The target is the bacterial mitomycin resistance protein: MKTPDRKTVSQLEQLPNIGPAMGKDLRLLDIHHPRQLIGKDPFTLYSELCTLTKTRHDPCVIDVFMSVIHFMEGGEARPWWTFTDERKKRTGN

The starting binder is a 78-residue miniprotein: NNLSNKEKTKKAFDKEQKEYGSDYLKDEETREEHLEVLLELAEKYDVKKVLGGIKAFFYFGGDITAEEFKEMLEKYLN

Predicted complex (target, then binder):
């Protein structure tokens, strides 16, 4: 798993848990720089992505959003699947 | 001939790797370690779920060790 320096990260694909596909999805959400994730809500991003793509994405996409927002807000880089239990507590999904 | 679950799994893994082109898995030993994990789990779990797990692996970076890959798949498949 990627563990970039939060202070120097400048490309979406440098973020933990983000590959080319998620990079495209973030750009659809008008997020082009990692700093734009600070203050975002992972559930709102997921809902907007599903609306924009007319697709019900796998809920683990929320876990990935949780992970990168957590990282950009000062948290540790963690694998996305370590956020699954927190997501399920908040939504039951 | 219908493909076996292992053949379907390997074919899907190779297809996703080719499409998403991870440099991490270009190392043959690394690739074989991940494939071995995947084929082992394909015997334990529904093949449709395993195929979903392959897509998730590549969709979310594809840059984890074989041990982490097994951990991820077991969380994803359960």

The target's site combines a nonpolar patch (A21, M22, C60, V61, V64) with the tryptophans W80 and W81 and the acidic D25, D58 and D85. Binder helix 3 meets the patch through Y59 and F60. Binder I64, in a loop, and E68, M72 and K75, on helix 4, gather around target W81, while binder Y76 hydrogen-bonds to target D58.

Nothing here is measured; both structures and outcomes are computed predictions. All substitutions are in the binder, each trial starting from the best design so far.

## Trial 1: positions 26, 50 and 56

For K to S at position 26, V to L at 50 and A to M at 56, the predicted change in binding is an increase. On helix 3, M56 reaches target D58 and C60, where alanine makes no lasting contact. Positions 26 and 50 stay off the interface, and binder D63 loses its backbone hydrogen bond to target M1. The new packing may help, though its effect is not isolated. All three substitutions are carried forward.

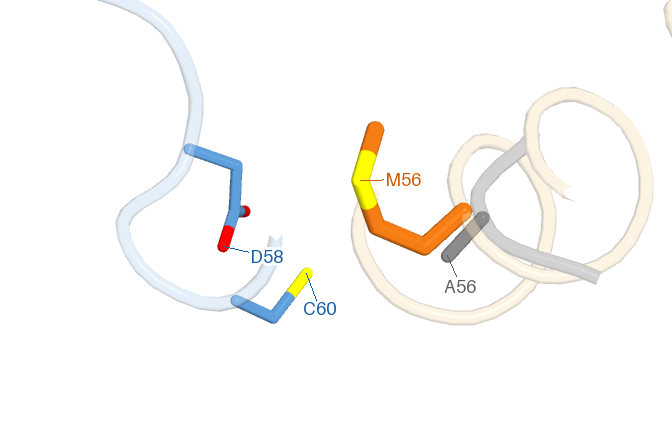
A to M at position 56 beside target D58 and C60, with the old side chain gray, the new one orange and target residues blue. Only one of the repeated predictions is pictured each time, with dashes for its possible hydrogen bonds; the text goes by what most predictions agree on, which may be fewer bonds.

## Trial 2: positions 59, 72 and 76

Carrying Y to F at position 59, M to I at 72 and Y to V at 76, the binder is predicted to bind far worse. It cannot be placed reliably. The tyrosine hydroxyls suited to bonding with target D25 and D58 are gone, as is the methionine against target W80 and W81; any of these losses could matter.

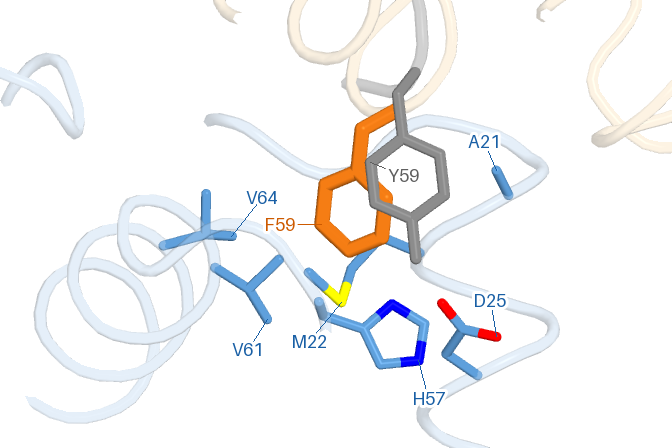
Y to F at position 59, with target A21, M22 and D25.

## Trial 3: positions 68 and 72

The expected effect of E to R at position 68 and M to E at 72 is much weaker binding. Both original residues rest on target W81, and the variant has no dependable binding geometry. A carboxylate at 72 would plausibly be costly to bury against tryptophans.

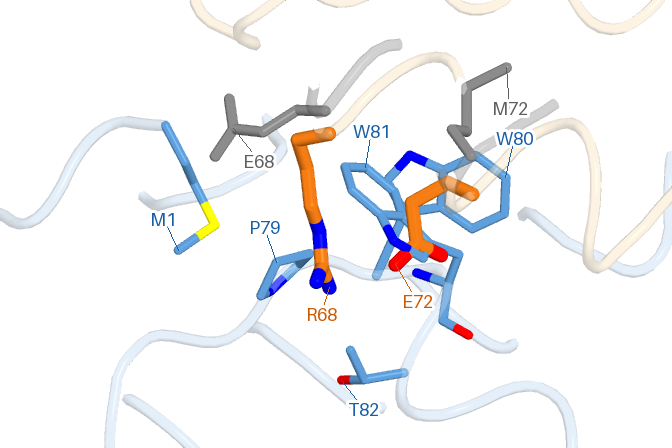
M to E at position 72 and E to R at 68, laid onto the earlier design's pose near target W80 and W81.

## Trial 4: positions 60, 63 and 72

With F to N at position 60, D to E at 63 and M to Y at 72, modelled affinity appears lower than that of the best design so far. Binder F60 touches target M22, C60, V61, V64 and W80; the small, polar asparagine keeps only V64 and W80. Binder Y72 still meets both tryptophans and position 63 remains marginal, so lost nonpolar packing is the likeliest cause.

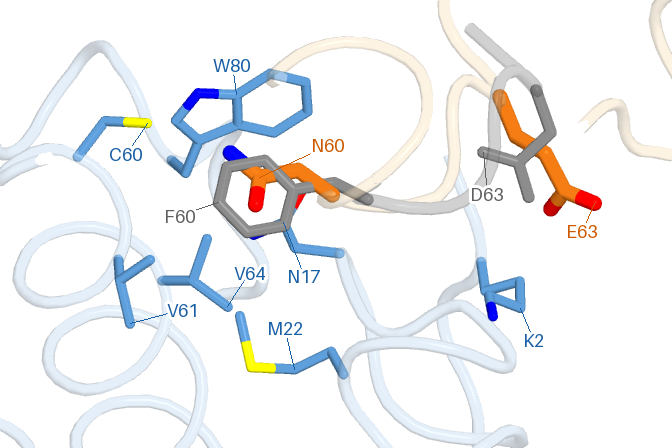
F to N at position 60 and D to E at 63, with target K2, M22, V64 and W80.

## Trial 5: positions 59 and 61

When it comes to Y to I at position 59 and G to Y at 61, predicted binding gets much worse. Isoleucine loses the hydrogen bond to target D25 and only grazes A21 and M22. The new loop tyrosine makes little contact, and binder F60 parts from target C60 and W80. Added packing by binder M56 and Y76 apparently cannot compensate.

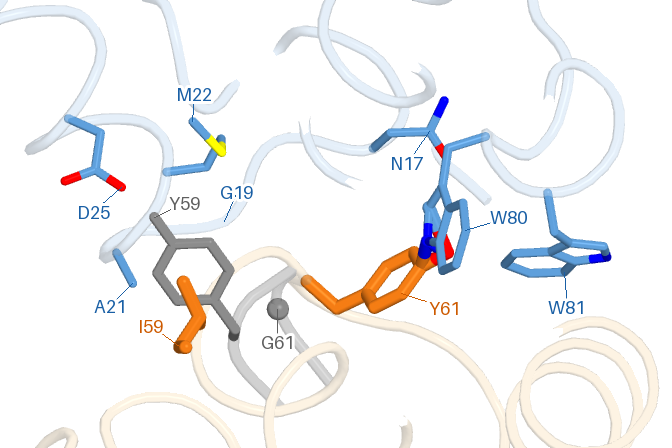
Y to I at position 59 and G to Y at 61, with target G19, A21, M22 and D25.

## Trial 6: positions 17 and 60

Following Q to Y at position 17 and F to K at 60, computed affinity decreases sharply. Position 17 stays off the interface. Lysine reaches target V64 and W80 but gives up M22, C60 and V61, and its charge probably suits this nonpolar patch poorly.

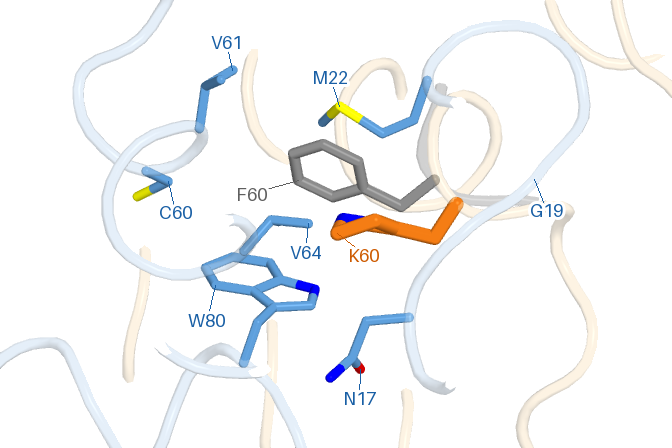
F to K at position 60, with target M22, C60, V61, V64 and W80.

## Trial 7: positions 71, 75 and 76

For E to N at position 71, K to S at 75 and Y to P at 76, the prediction is a large decrease in binding. No trustworthy complex emerges. Originally, binder E71 and K75 lie against target W81, and K75 forms a salt bridge with target D85. Serine cannot supply that charge, while proline lacks a hydroxyl for target D58 and may distort the end of helix 4.

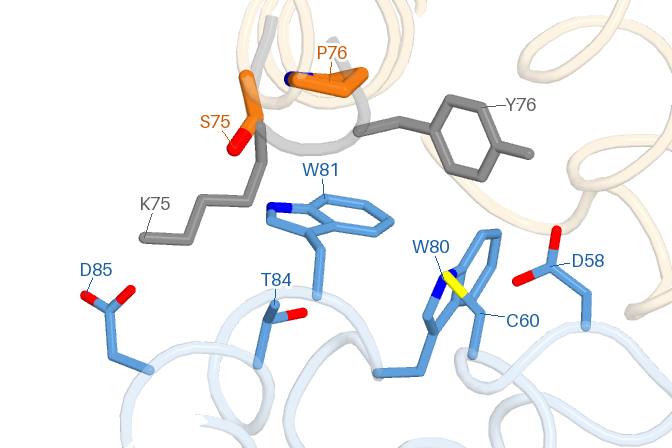
K to S at position 75 and Y to P at 76, with target D58, W81, T84 and D85.

## Trial 8: positions 8 and 47

Carrying K to E at position 8 and V to L at 47, the binder is predicted to bind better than the best design so far. Neither position, on helices 1 and 3 respectively, holds a target contact before or after, so contacts do not explain the gain. Leucine's greater helix propensity might steady the fold. Both substitutions are kept.

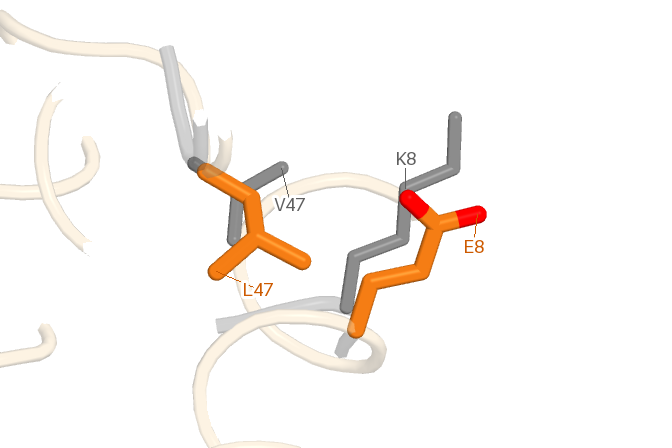
K to E at position 8 and V to L at 47, with no target residue close enough to draw.

## Trial 9: positions 60 and 72

The expected effect of F to Y at position 60 and M to V at 72 is much weaker binding. The binder's placement becomes uncertain. Tyrosine would bring a hydroxyl into the nonpolar patch, and valine may be too short to span target W80 and W81.

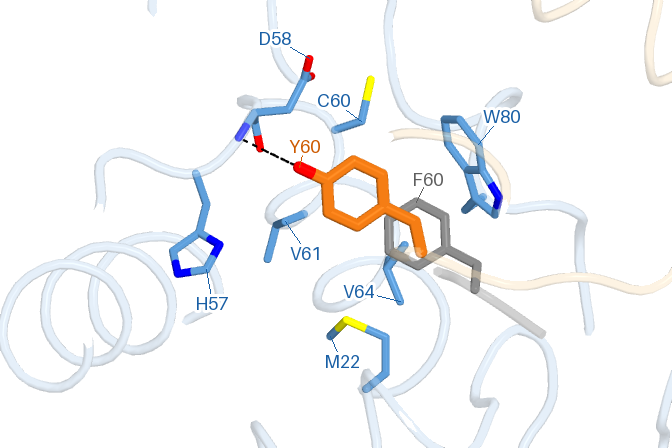
F to Y at position 60, with target M22, C60, V61, V64 and W80.

## Trial 10: positions 56 and 60

With M to A at position 56 and F to L at 60, modelled affinity appears far lower. Alanine loses the packing against target D58 and C60, while leucine retains target C60, V64 and W80 but misses M22 and V61. Together, the smaller side chains seem to leave the site underfilled.

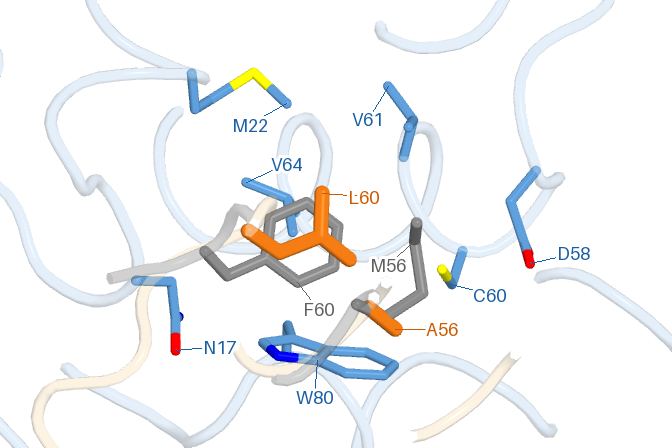
F to L at position 60 and M to A at 56, with target M22, D58, C60 and V61.

## Trial 11: positions 60 and 71

As for F to L at position 60 and E to L at 71, predicted binding gets much worse. Binder L60 again covers only part of the patch, this time missing target C60 and V61. Binder L71 merely brushes target W81, against which glutamate packs, so either substitution may contribute.

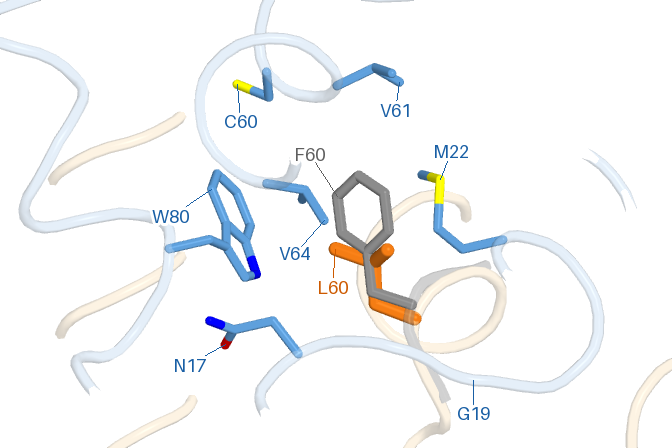
F to L at position 60, with target M22, C60, V61, V64 and W80.

## Trial 12: positions 60 and 72

Following F to L at position 60 and M to Y at 72, computed affinity falls steeply. Leucine loses target M22, while tyrosine keeps both tryptophans. Binder Y59 and E71 gain hydrogen bonds to target H57 and W81, but binder M56, K75 and Y76 lose interactions with target C60, T84 and D58, respectively. The rearranged interface seems a poorer fit despite its new bonds.

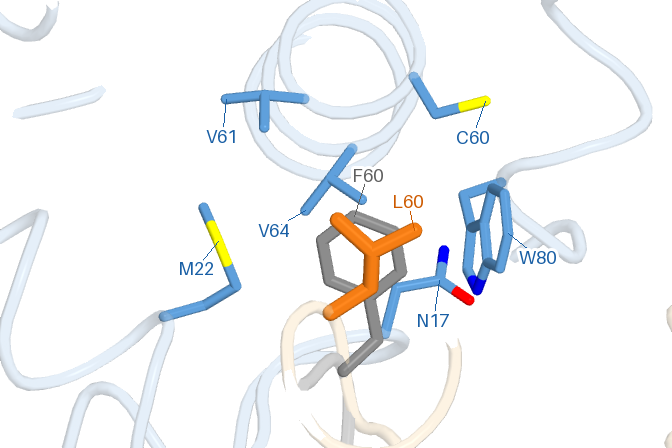
F to L at position 60, near target M22, V61 and W80.

## Trial 13: positions 56 and 60

For M to A at position 56 and F to M at 60, predicted binding is about unchanged. Binder M60 contacts target M22, C60, V64 and W80 and forms a backbone hydrogen bond with G19. Position 56 trades target D58 and C60 for W80, and binder Y20 settles against target A21. The variant differs from that of trial 10 only at position 60, so methionine outperforms leucine here, perhaps because its longer, flexible chain follows the patch better. Neither substitution is kept.

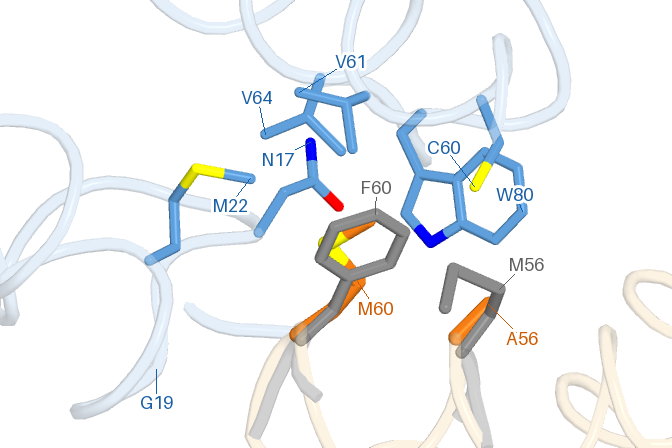
F to M at position 60 and M to A at 56, with target G19, M22, C60 and W80.

## Trial 14: positions 60 and 72

Carrying F to N at position 60 and M to D at 72, the binder is predicted to bind far worse. It finds no well-defined position on the target. Short, polar side chains replace those covering the patch and the tryptophans, probably removing much of the benefit of burying these surfaces.

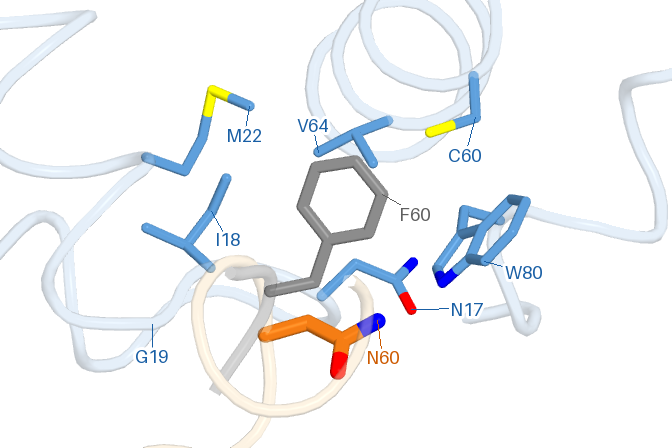
F to N at position 60, with target M22, C60, V64 and W80.

## Trial 15: positions 20 and 72

The expected effect of Y to F at position 20 and M to I at 72 is much weaker binding. The new contacts cannot be read with confidence. Binder Y20 only skims target A21, whereas M72 lies against target W80 and W81. Suspicion therefore falls on the branched, less adaptable isoleucine, though it is not tested alone.

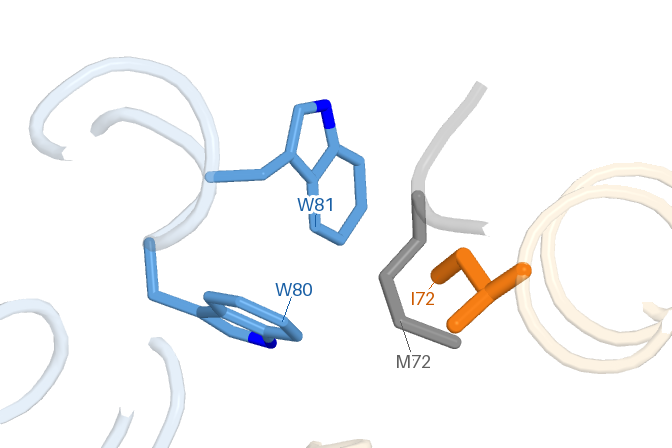
M to I at position 72, with target W80 and W81.

## Trial 16: positions 64 and 71

With I to F at position 64 and E to Y at 71, modelled affinity appears much lower. Both rings keep contact with target W81, and F64 adds target M1 and W80. However, binder K75 loses target T84 and the D85 salt bridge, and binder M56 leaves target D58. Extra bulk around the tryptophans may displace more useful interactions.

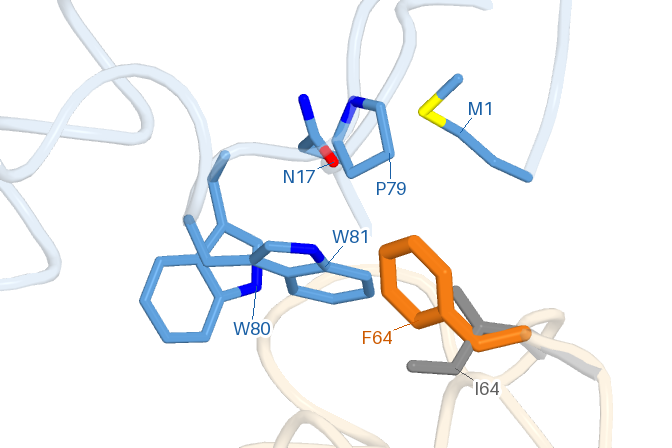
I to F at position 64, with target M1, W80 and W81.

## Trial 17: positions 60, 72 and 76

When it comes to F to L at position 60, M to I at 72 and Y to N at 76, predicted binding gets far worse. No reliable arrangement is found. Binder L60 and I72 also accompany large losses in earlier trials, and asparagine may be too short to reach target D58.

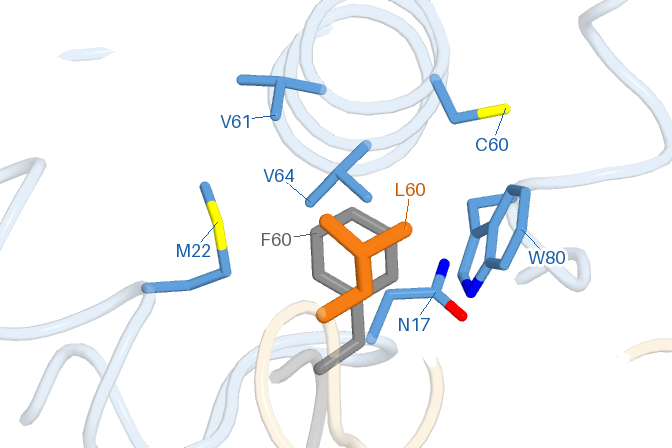
F to L at position 60, beside target M22, C60, V64 and W80.

## Trial 18: positions 63 and 75

Following D to Y at position 63 and K to R at 75, computed affinity decreases greatly. The loop tyrosine gains packing against target K2 and a backbone hydrogen bond with M1. Arginine stays on target W81 but loses T84 and the D85 salt bridge, suggesting that geometry matters here as well as charge.

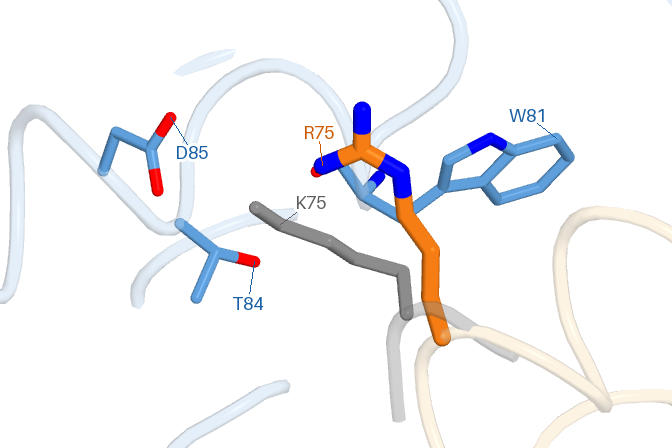
K to R at position 75, with target W81, T84 and D85.

## Trial 19: positions 17 and 38

For Q to E at position 17 and L to A at 38, the predicted change in binding is a large increase. Neither position, on helices 1 and 2 respectively, has a lasting target contact before or after. Binder Y20 now rests against target A21, which may reflect a shift of helix 1, but contacts hardly explain so large a gain. Both substitutions are kept.

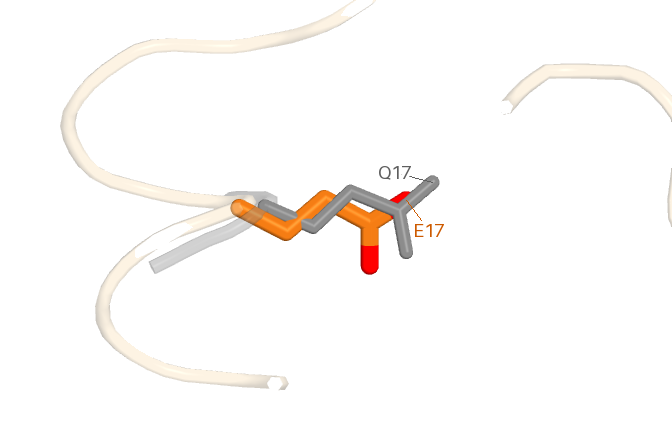
Q to E at position 17, with no target residue close enough to draw.

## What the target wants

The best design overall combines the substitutions of trials 1, 8 and 19: NNLSNKEETKKAFDKEEKEYGSDYLSDEETREEHLEVALELAEKYDLKKLLGGIKMFFYFGGDITAEEFKEMLEKYLN

Its interface is modelled with confidence, and it is predicted to bind far better than the starting design.

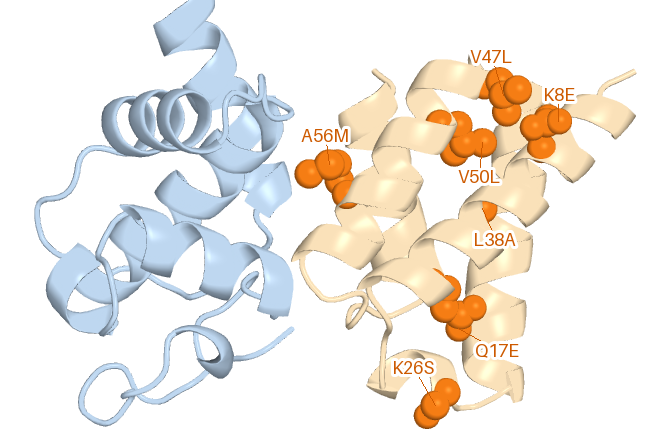
The final complex, with the target pale blue, the binder pale orange and side chains that differ from the start as orange spheres.

The predictions favor broad nonpolar coverage of target M22, C60, V61, V64 and W80 from binder position 60. Phenylalanine provides it, with a backbone hydrogen bond to target G19 in the final design, and methionine is tolerated alongside binder A56. Every variant with leucine, tyrosine, asparagine or lysine at 60 fares worse. Binder M56 and Y20 extend the packing to target D58 and A21.

At the target's tryptophans, the predictions favor a flexible methionine at binder position 72, supported by I64 and E68. Variants with branched or acidic residues at 72 all lose a reliable pose, and those with aromatic rings at 64, 71 or 72 also fall behind. The favored polar pairings are binder Y59 with target D25, binder Y76 with target D58, and binder K75 with target D85.

Because substitutions come in groups, most of these preferences are inferences. The predicted gains all leave the main interface side chains intact, and most of the retained substitutions lie outside the contact surface.